The binder covers a patch made mostly of loops on its target, a DUF192 domain-containing protein. At the center lie the nonpolar target residues L99, I100 and P101, with P121, A147 and G148 nearby. Around them are the acidic side chains of E71, E75 and E123 in loops, and E152 in a helix.

Target sequence: MTLTRRQLLKTSLGVSLAASLPLPLLSAWAAENSQATTLPLAIHSREGPHRLDVEVAETTAQRQRGLMGREHLPETRGMLFRFESEQPAGNAFWMYRTLIPLDIAYIDGEGRIVAINTMQPCESEAPRECPTYPAGTAYYSALEVNAGYFAERGIQVGDCVSVPALAGFCRPE

The binder is a nanobody, numbered sequentially along its chain rather than by an antibody scheme.

Starting sequence: QVQLVESGGALVQPGGSLRLSCAASGFTVSGSYPRWYRQAPGKEREWVAGMSGSKSRTSYEDSVKGRFTISRDDARNTVYLQMNSLKPEDTAVYYCNVFKDKNYWGQGTQVTVSS

The two are predicted to dock like this:
Amino acid sequence: MTLTRRQLLKTSLGVSLAASLPLPLLSAWAAENSQATTLPLAIHSREGPHRLDVEVAETTAQRQRGLMGREHLPETRGMLFRFESEQPAGNAFWMYRTLIPLDIAYIDGEGRIVAINTMQPCESEAPRECPTYPAGTAYYSALEVNAGYFAERGIQVGDCVSVPALAGFCRPE
Amino acid sequence: QVQLVESGGALVQPGGSLRLSCAASGFTVSGSYPRWYRQAPGKEREWVAGMSGSKSRTSYEDSVKGRFTISRDDARNTVYLQMNSLKPEDTAVYYCNVFKDKNYWGQGTQVTVSS
Repeated sequence: MTLTRRQLLKTSLGVSLAASLPLPLLSAWAAENSQATTLPLAIHSREGPHRLDVEVAETTAQRQRGLMGREHLPETRGMLFRFESEQPAGNAFWMYRTLIPLDIAYIDGEGRIVAINTMQPCESEAPRECPTYPAGTAYYSALEVNAGYFAERGIQVGDCVSVPALAGFCRPE
Repeated sequence: QVQLVESGGALVQPGGSLRLSCAASGFTVSGSYPRWYRQAPGKEREWVAGMSGSKSRTSYEDSVKGRFTISRDDARNTVYLQMNSLKPEDTAVYYCNVFKDKNYWGQGTQVTVSS
């Protein structure tokens, strides 16, 4: 069962209250989200460390929102999705209401990348028409970055991810 | 073979206008995600403008919104940045970036805004 961004459909349909808000408030809300707190993260490949500043999506609400509505993601910025338990291989991410193309790395409980996908924005307003991008293996976290990020840096499945502020990530050798 | 070439950078006075071009060869810009970045001396490269693959959406960094316009001419295989009401803080090297199967980058074109 895929629960990550798919649940936003039910929440988004309940946001009819947003239609009564002035447009300036909606714009301020979007700008406020671009100022979110980040943590340092490094991906350790054969070509050396690759440093990112990541927003962390830990709650169901944060994970459902993800990078939705973002018109731009800075080159060294990402979002780390954390789960309290192992996610099944079929639990997939999707790109409903996500406006920019993204790469995703699925990460196991020891901080190793176990799958990588490149994801395209869903052009349809019908949620059922948006493709999903499953991990194909169990995972504990996922990292979203700009599309092309991993290939450009030679980052591969098996590479180590360190997040000094968080447990459950690896140390580089 | 695969190449992005920016042109149109110049020295202009404050309040002036420029149009930057980014000509692609070796791949088509149709269905791609074009963007413009800029880098001032001693600063990190920053995003300026972006466009969706269908051209249905454009987006801009707050300081350029209303002054700059990104566009894509699929017939000419070219991405543009129209820059109006230029300010000294717009001085930078401007880079074209296009994502399709991977990221393609141009070598940049210099824009200088000074009296």

In this design, Y33 in CDR1 rests against the target's prolines, CDR2 reaches E71, L99 and E123, and CDR3 meets P101, A147 and E152. From the framework, Y37 and W47 lie against the target's E75 and H72, and R45 forms a salt bridge with E75.

All structures and effects on binding described here come from computational prediction, not from measurement. Mutations are always in the binder, and each trial is compared with the baseline, the best design so far.

Trial 1 is N103H, in CDR3. The asparagine hydrogen-bonds to the backbone of the target's A147, and both packs against and hydrogen-bonds to E152. Predicted affinity falls sharply, and the binder has no reliable placement. Histidine can form hydrogen bonds too, but its larger ring probably cannot reproduce the amide's geometry.

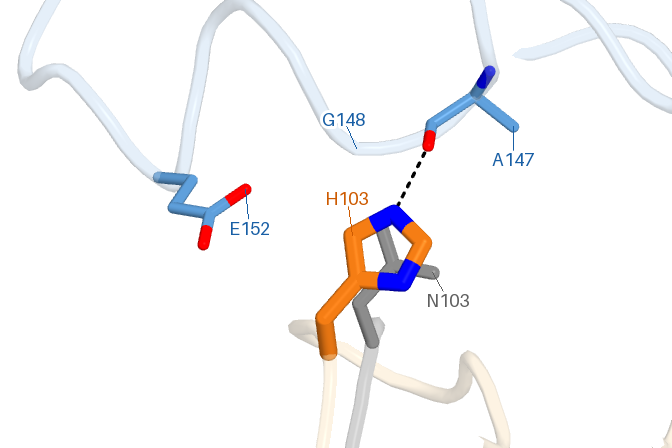
N103H beside the target's A147, G148 and E152, with the old side chain gray, the new one orange and target residues blue. Here and below, any dashes link polar atoms that lie close in one sampled model; the discussion ignores those that don't recur across predictions.

Trial 2, N103D, changes the same link to A147 and E152 while keeping the side chain's shape. The variant scores far below the baseline, and its pose is uncertain. Aspartate lacks the amide's hydrogen-bond donor and brings negative charge toward E152, so shape alone seems insufficient.

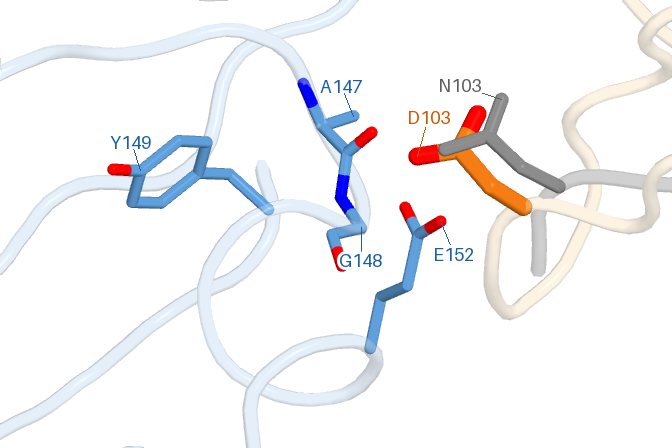
N103D with the target's A147, G148, Y149 and E152.

Trial 3 is S59E+F99D. S59, in CDR2, lies against the target's E71, and F99, in CDR3, against P101 and A147. The calculation strongly disfavors the pair and finds no dependable binding mode. Either mutation could be responsible, since one puts an acid beside an acid and the other puts a charge on a nonpolar surface.

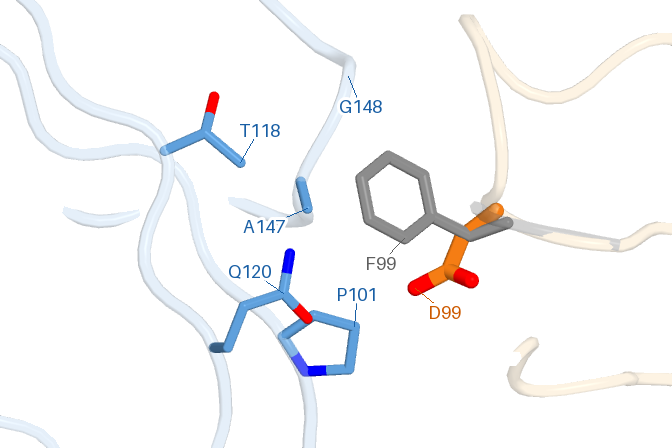
F99D laid onto the baseline's pose, near the target's P101, T118 and A147.

Trial 4 makes F99M alone, replacing the ring on P101 and A147 with a flexible nonpolar chain. This is a much poorer predicted binder, with no trustworthy pose. The site may need the broad, rigid face of phenylalanine as well as its hydrophobicity.

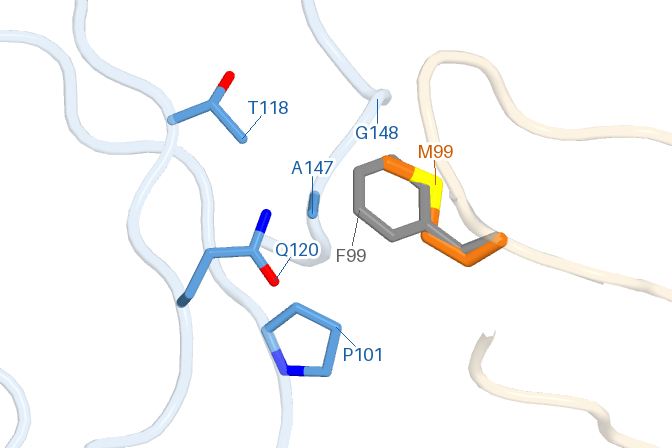
F99M laid onto the baseline's pose, near the target's P101, A147 and G148.

Trial 5 is R35L, at a CDR1 arginine that only grazes the target's P101. Predicted binding is greatly reduced, and the complex becomes uncertain. So slight a contact does not explain the loss. Arginine may support neighboring binder side chains, or its charge may suit this acidic patch.

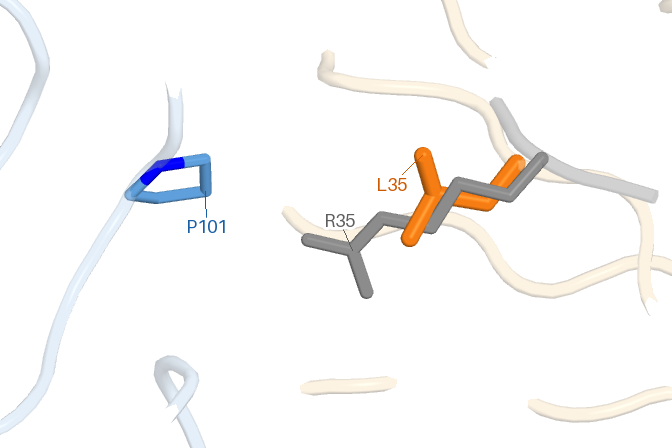
R35L beside the target's P101.

Trial 6 is Y33S+R57K. Y33 lies on the target's P101 and P121, while R57, in CDR2, lies on L99. The design scores well below the baseline and cannot be placed with confidence. Aromatic rings pack well against proline, so losing tyrosine is a plausible cause, although the lysine's effect is not separated.

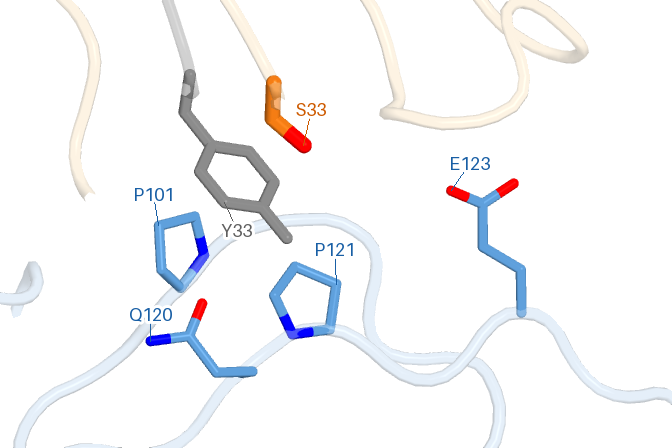
Y33S near the target's P101, P121 and E123.

Trial 7, F99H+N103Y, alters both CDR3's packing on P101 and A147 and its hydrogen bonds to A147 and E152. Predicted affinity drops steeply, with no clear pose. Histidine is more polar than phenylalanine, and tyrosine much bulkier than asparagine. Both positions have already proved sensitive, and either could account for this.

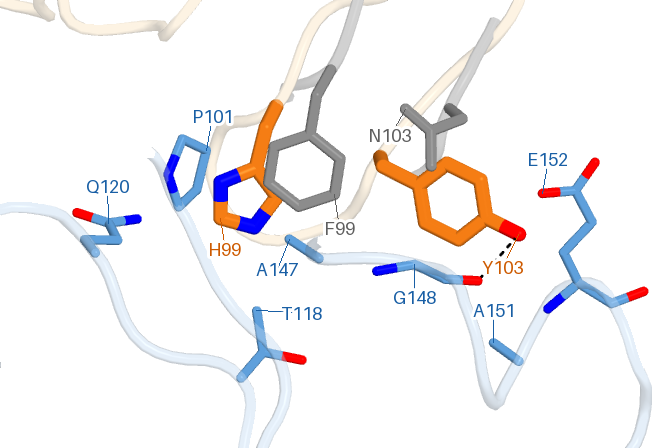
F99H+N103Y with the target's P101, T118, A147 and E152.

Trial 8 is Y33K+S59D, replacing the ring on the target's prolines and the serine against E71. The result is a far poorer predicted binder whose placement is unresolved. Lost ring packing and repulsion from E71 are both reasonable explanations.

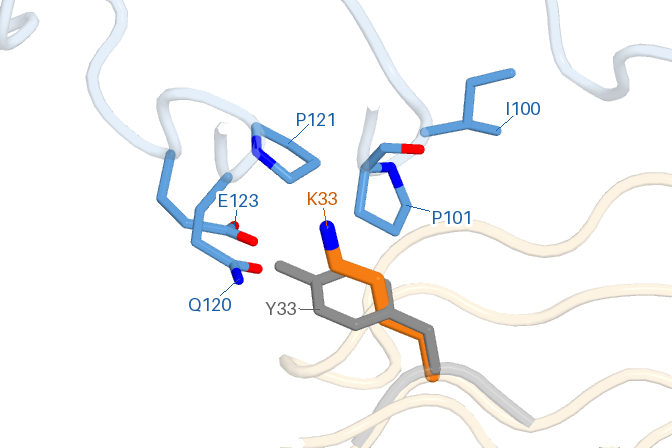
Y33K laid onto the baseline's pose, near the target's P101, P121 and E123.

Trial 9 is R35I+S56D. R35 brushes the target's P101, and S56, in CDR2, brushes E123. The calculation heavily disfavors this design, and no convincing pose emerges. The result echoes R35L, though a new acid near E123 could also contribute.

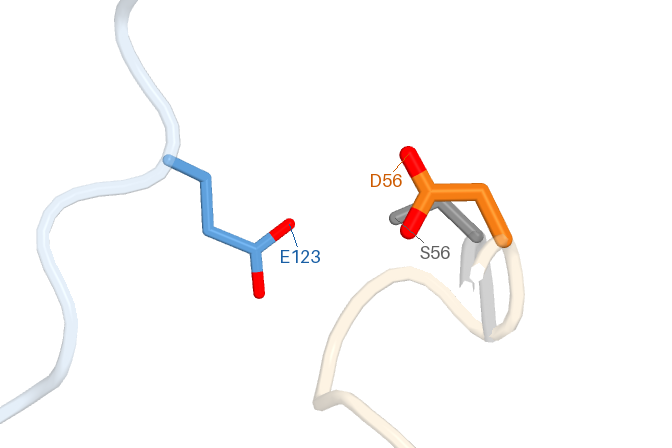
S56D beside the target's E123.

Trial 10, S59G, removes the side chain that lies against the target's E71. Predicted binding improves, and this design becomes the baseline. Glycine makes only faint contact with E71, so the gain does not come from added packing here. It may leave the glutamate more room or let the binder's backbone relax.

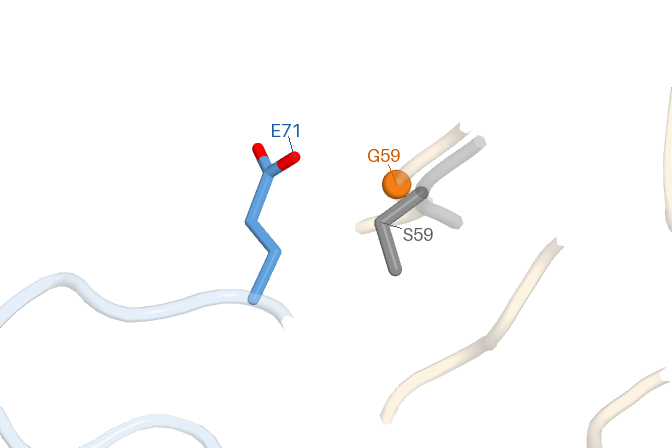
S59G beside the target's E71.

Trial 11 is S54T+G59S. S54, in CDR2, hydrogen-bonds to the target's E123, and G59 just reaches E71. The variant scores below the baseline. T54 keeps the hydrogen bond, and S59 packs against E71 again. Undoing the previous gain is the simplest explanation, but threonine's own effect is unknown.

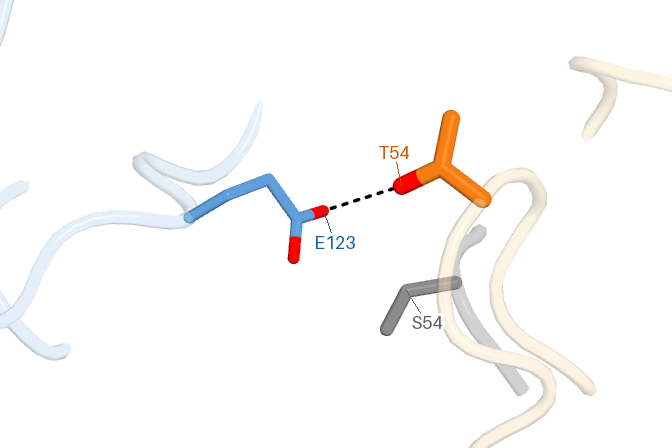
S54T beside the target's E123.

Trial 12 is S52I, at a CDR2 serine in marginal contact with the target's E123. Predicted affinity rises, and I52 joins G59 in the baseline. Isoleucine packs against the target's L99 and E71. The binder's G53 also gains a backbone-to-backbone hydrogen bond with L99, and the backbone of S54 bonds to E123. The branched nonpolar side chain probably covers the leucine and seats the loop where its backbone can pair with the target.

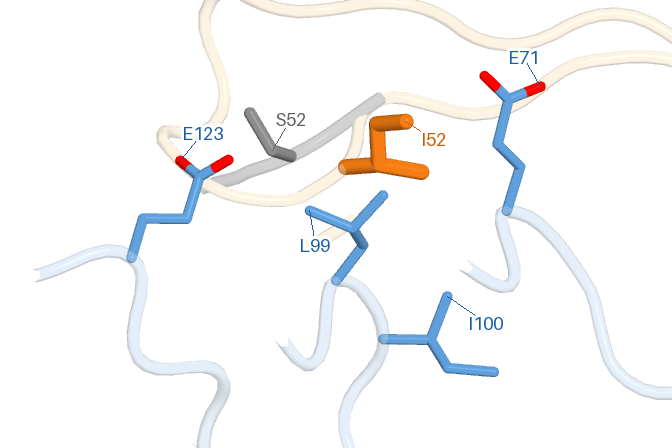
S52I among the target's E71, L99, I100 and E123.

Trial 13 is Y33H+G53P, changing the ring on P101 and P121 and the glycine bonded to the backbone of L99. Predicted binding is greatly reduced. H33 lies on the target's I100 and P101, and P53 on P101 and P121. The binder's R57 gains packing and a salt bridge with E71, and W105 a hydrogen bond to E152, yet these do not compensate. The backbone bond to L99 is gone, perhaps because proline has no amide hydrogen and restricts the loop, though losing tyrosine may matter as much.

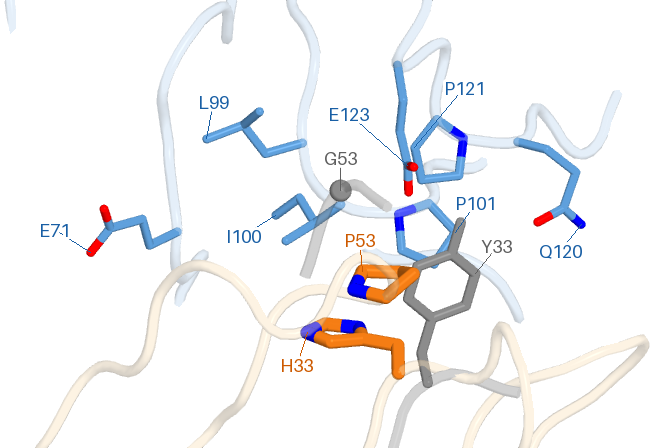
Y33H+G53P among the target's L99, I100, P101 and P121.

Trial 14 is S54T+R57G. In the baseline, the backbone of S54 hydrogen-bonds to the target's E123, while R57 packs on L99 and forms a salt bridge with E123. The pair scores above the baseline, and both mutations are carried forward. T54 only skims L99, and G57 has no lasting contact. However, the binder's Y33 now packs against and hydrogen-bonds to E123, and F99 gains contact with G148. Releasing E123 may let these rings settle more closely, which would make the salt bridge dispensable. Neither mutation can be credited alone.

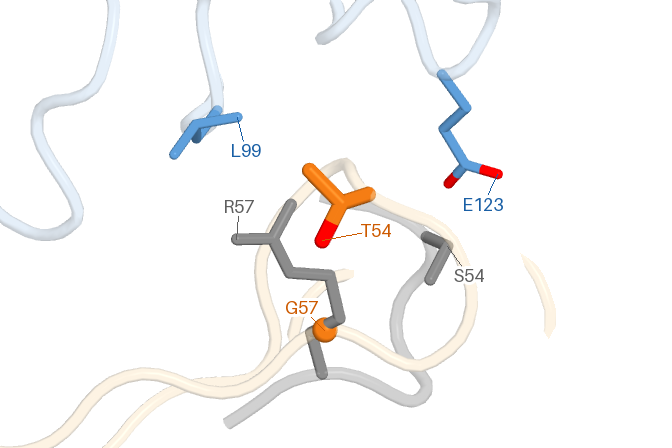
S54T+R57G near the target's L99 and E123.

Trial 15 is G59R+N103F. G59 lightly touches the target's E71, while N103 bonds to the backbone of A147 and holds E152 through both side chain and backbone. The design is strongly disfavored by the calculation and has no reliable pose. Phenylalanine cannot make the amide's hydrogen bonds, and arginine may crowd E71 despite its complementary charge. Their effects are not separated.

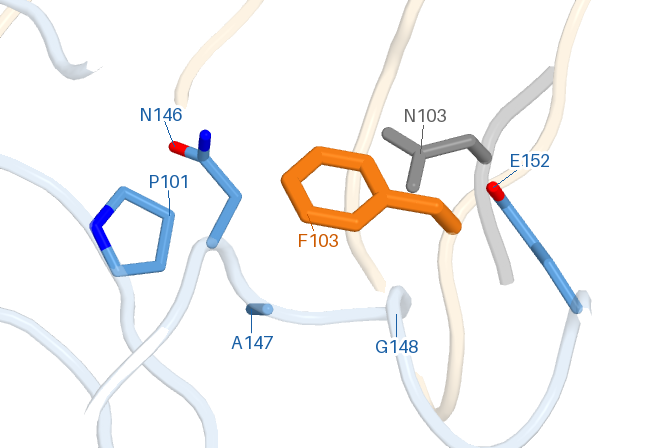
N103F near the target's N146, A147, G148 and E152.

The best design overall is that of trial 14, S52I+S54T+R57G+S59G. It scores far above the starting design, and its interface is predicted with confidence.

Final sequence: QVQLVESGGALVQPGGSLRLSCAASGFTVSGSYPRWYRQAPGKEREWVAGMIGTKSGTGYEDSVKGRFTISRDDARNTVYLQMNSLKPEDTAVYYCNVFKDKNYWGQGTQVTVSS

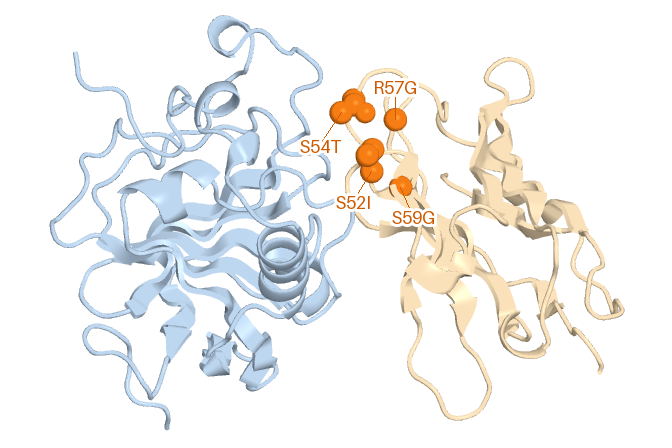
The final complex, with the target pale blue, the binder pale orange and side chains that differ from the start as orange spheres.

On this target, the predictions favor a binder with an asparagine at 103, bonded to the target's A147 and E152, and a phenylalanine at 99, lying on T118, A147 and G148. They favor tyrosine at 33, covering P101 and P121 and bonding to E123, although it was only ever replaced alongside another mutation. R35 is worth keeping despite its slight contact. The framework's R45 pairs with the target's E75 and W47 lies on E71 and H72, but neither was tested.

The predicted gains all come from CDR2. They point to a branched nonpolar side chain at 52 against the target's L99 and E71, a backbone at 53 able to pair with L99, and glycine at 59, with T54 and G57 favored as a pair. The calculations argue against adding acids near the target's glutamates, putting aliphatic residues at 35, or swapping F99 or N103 even for similar side chains.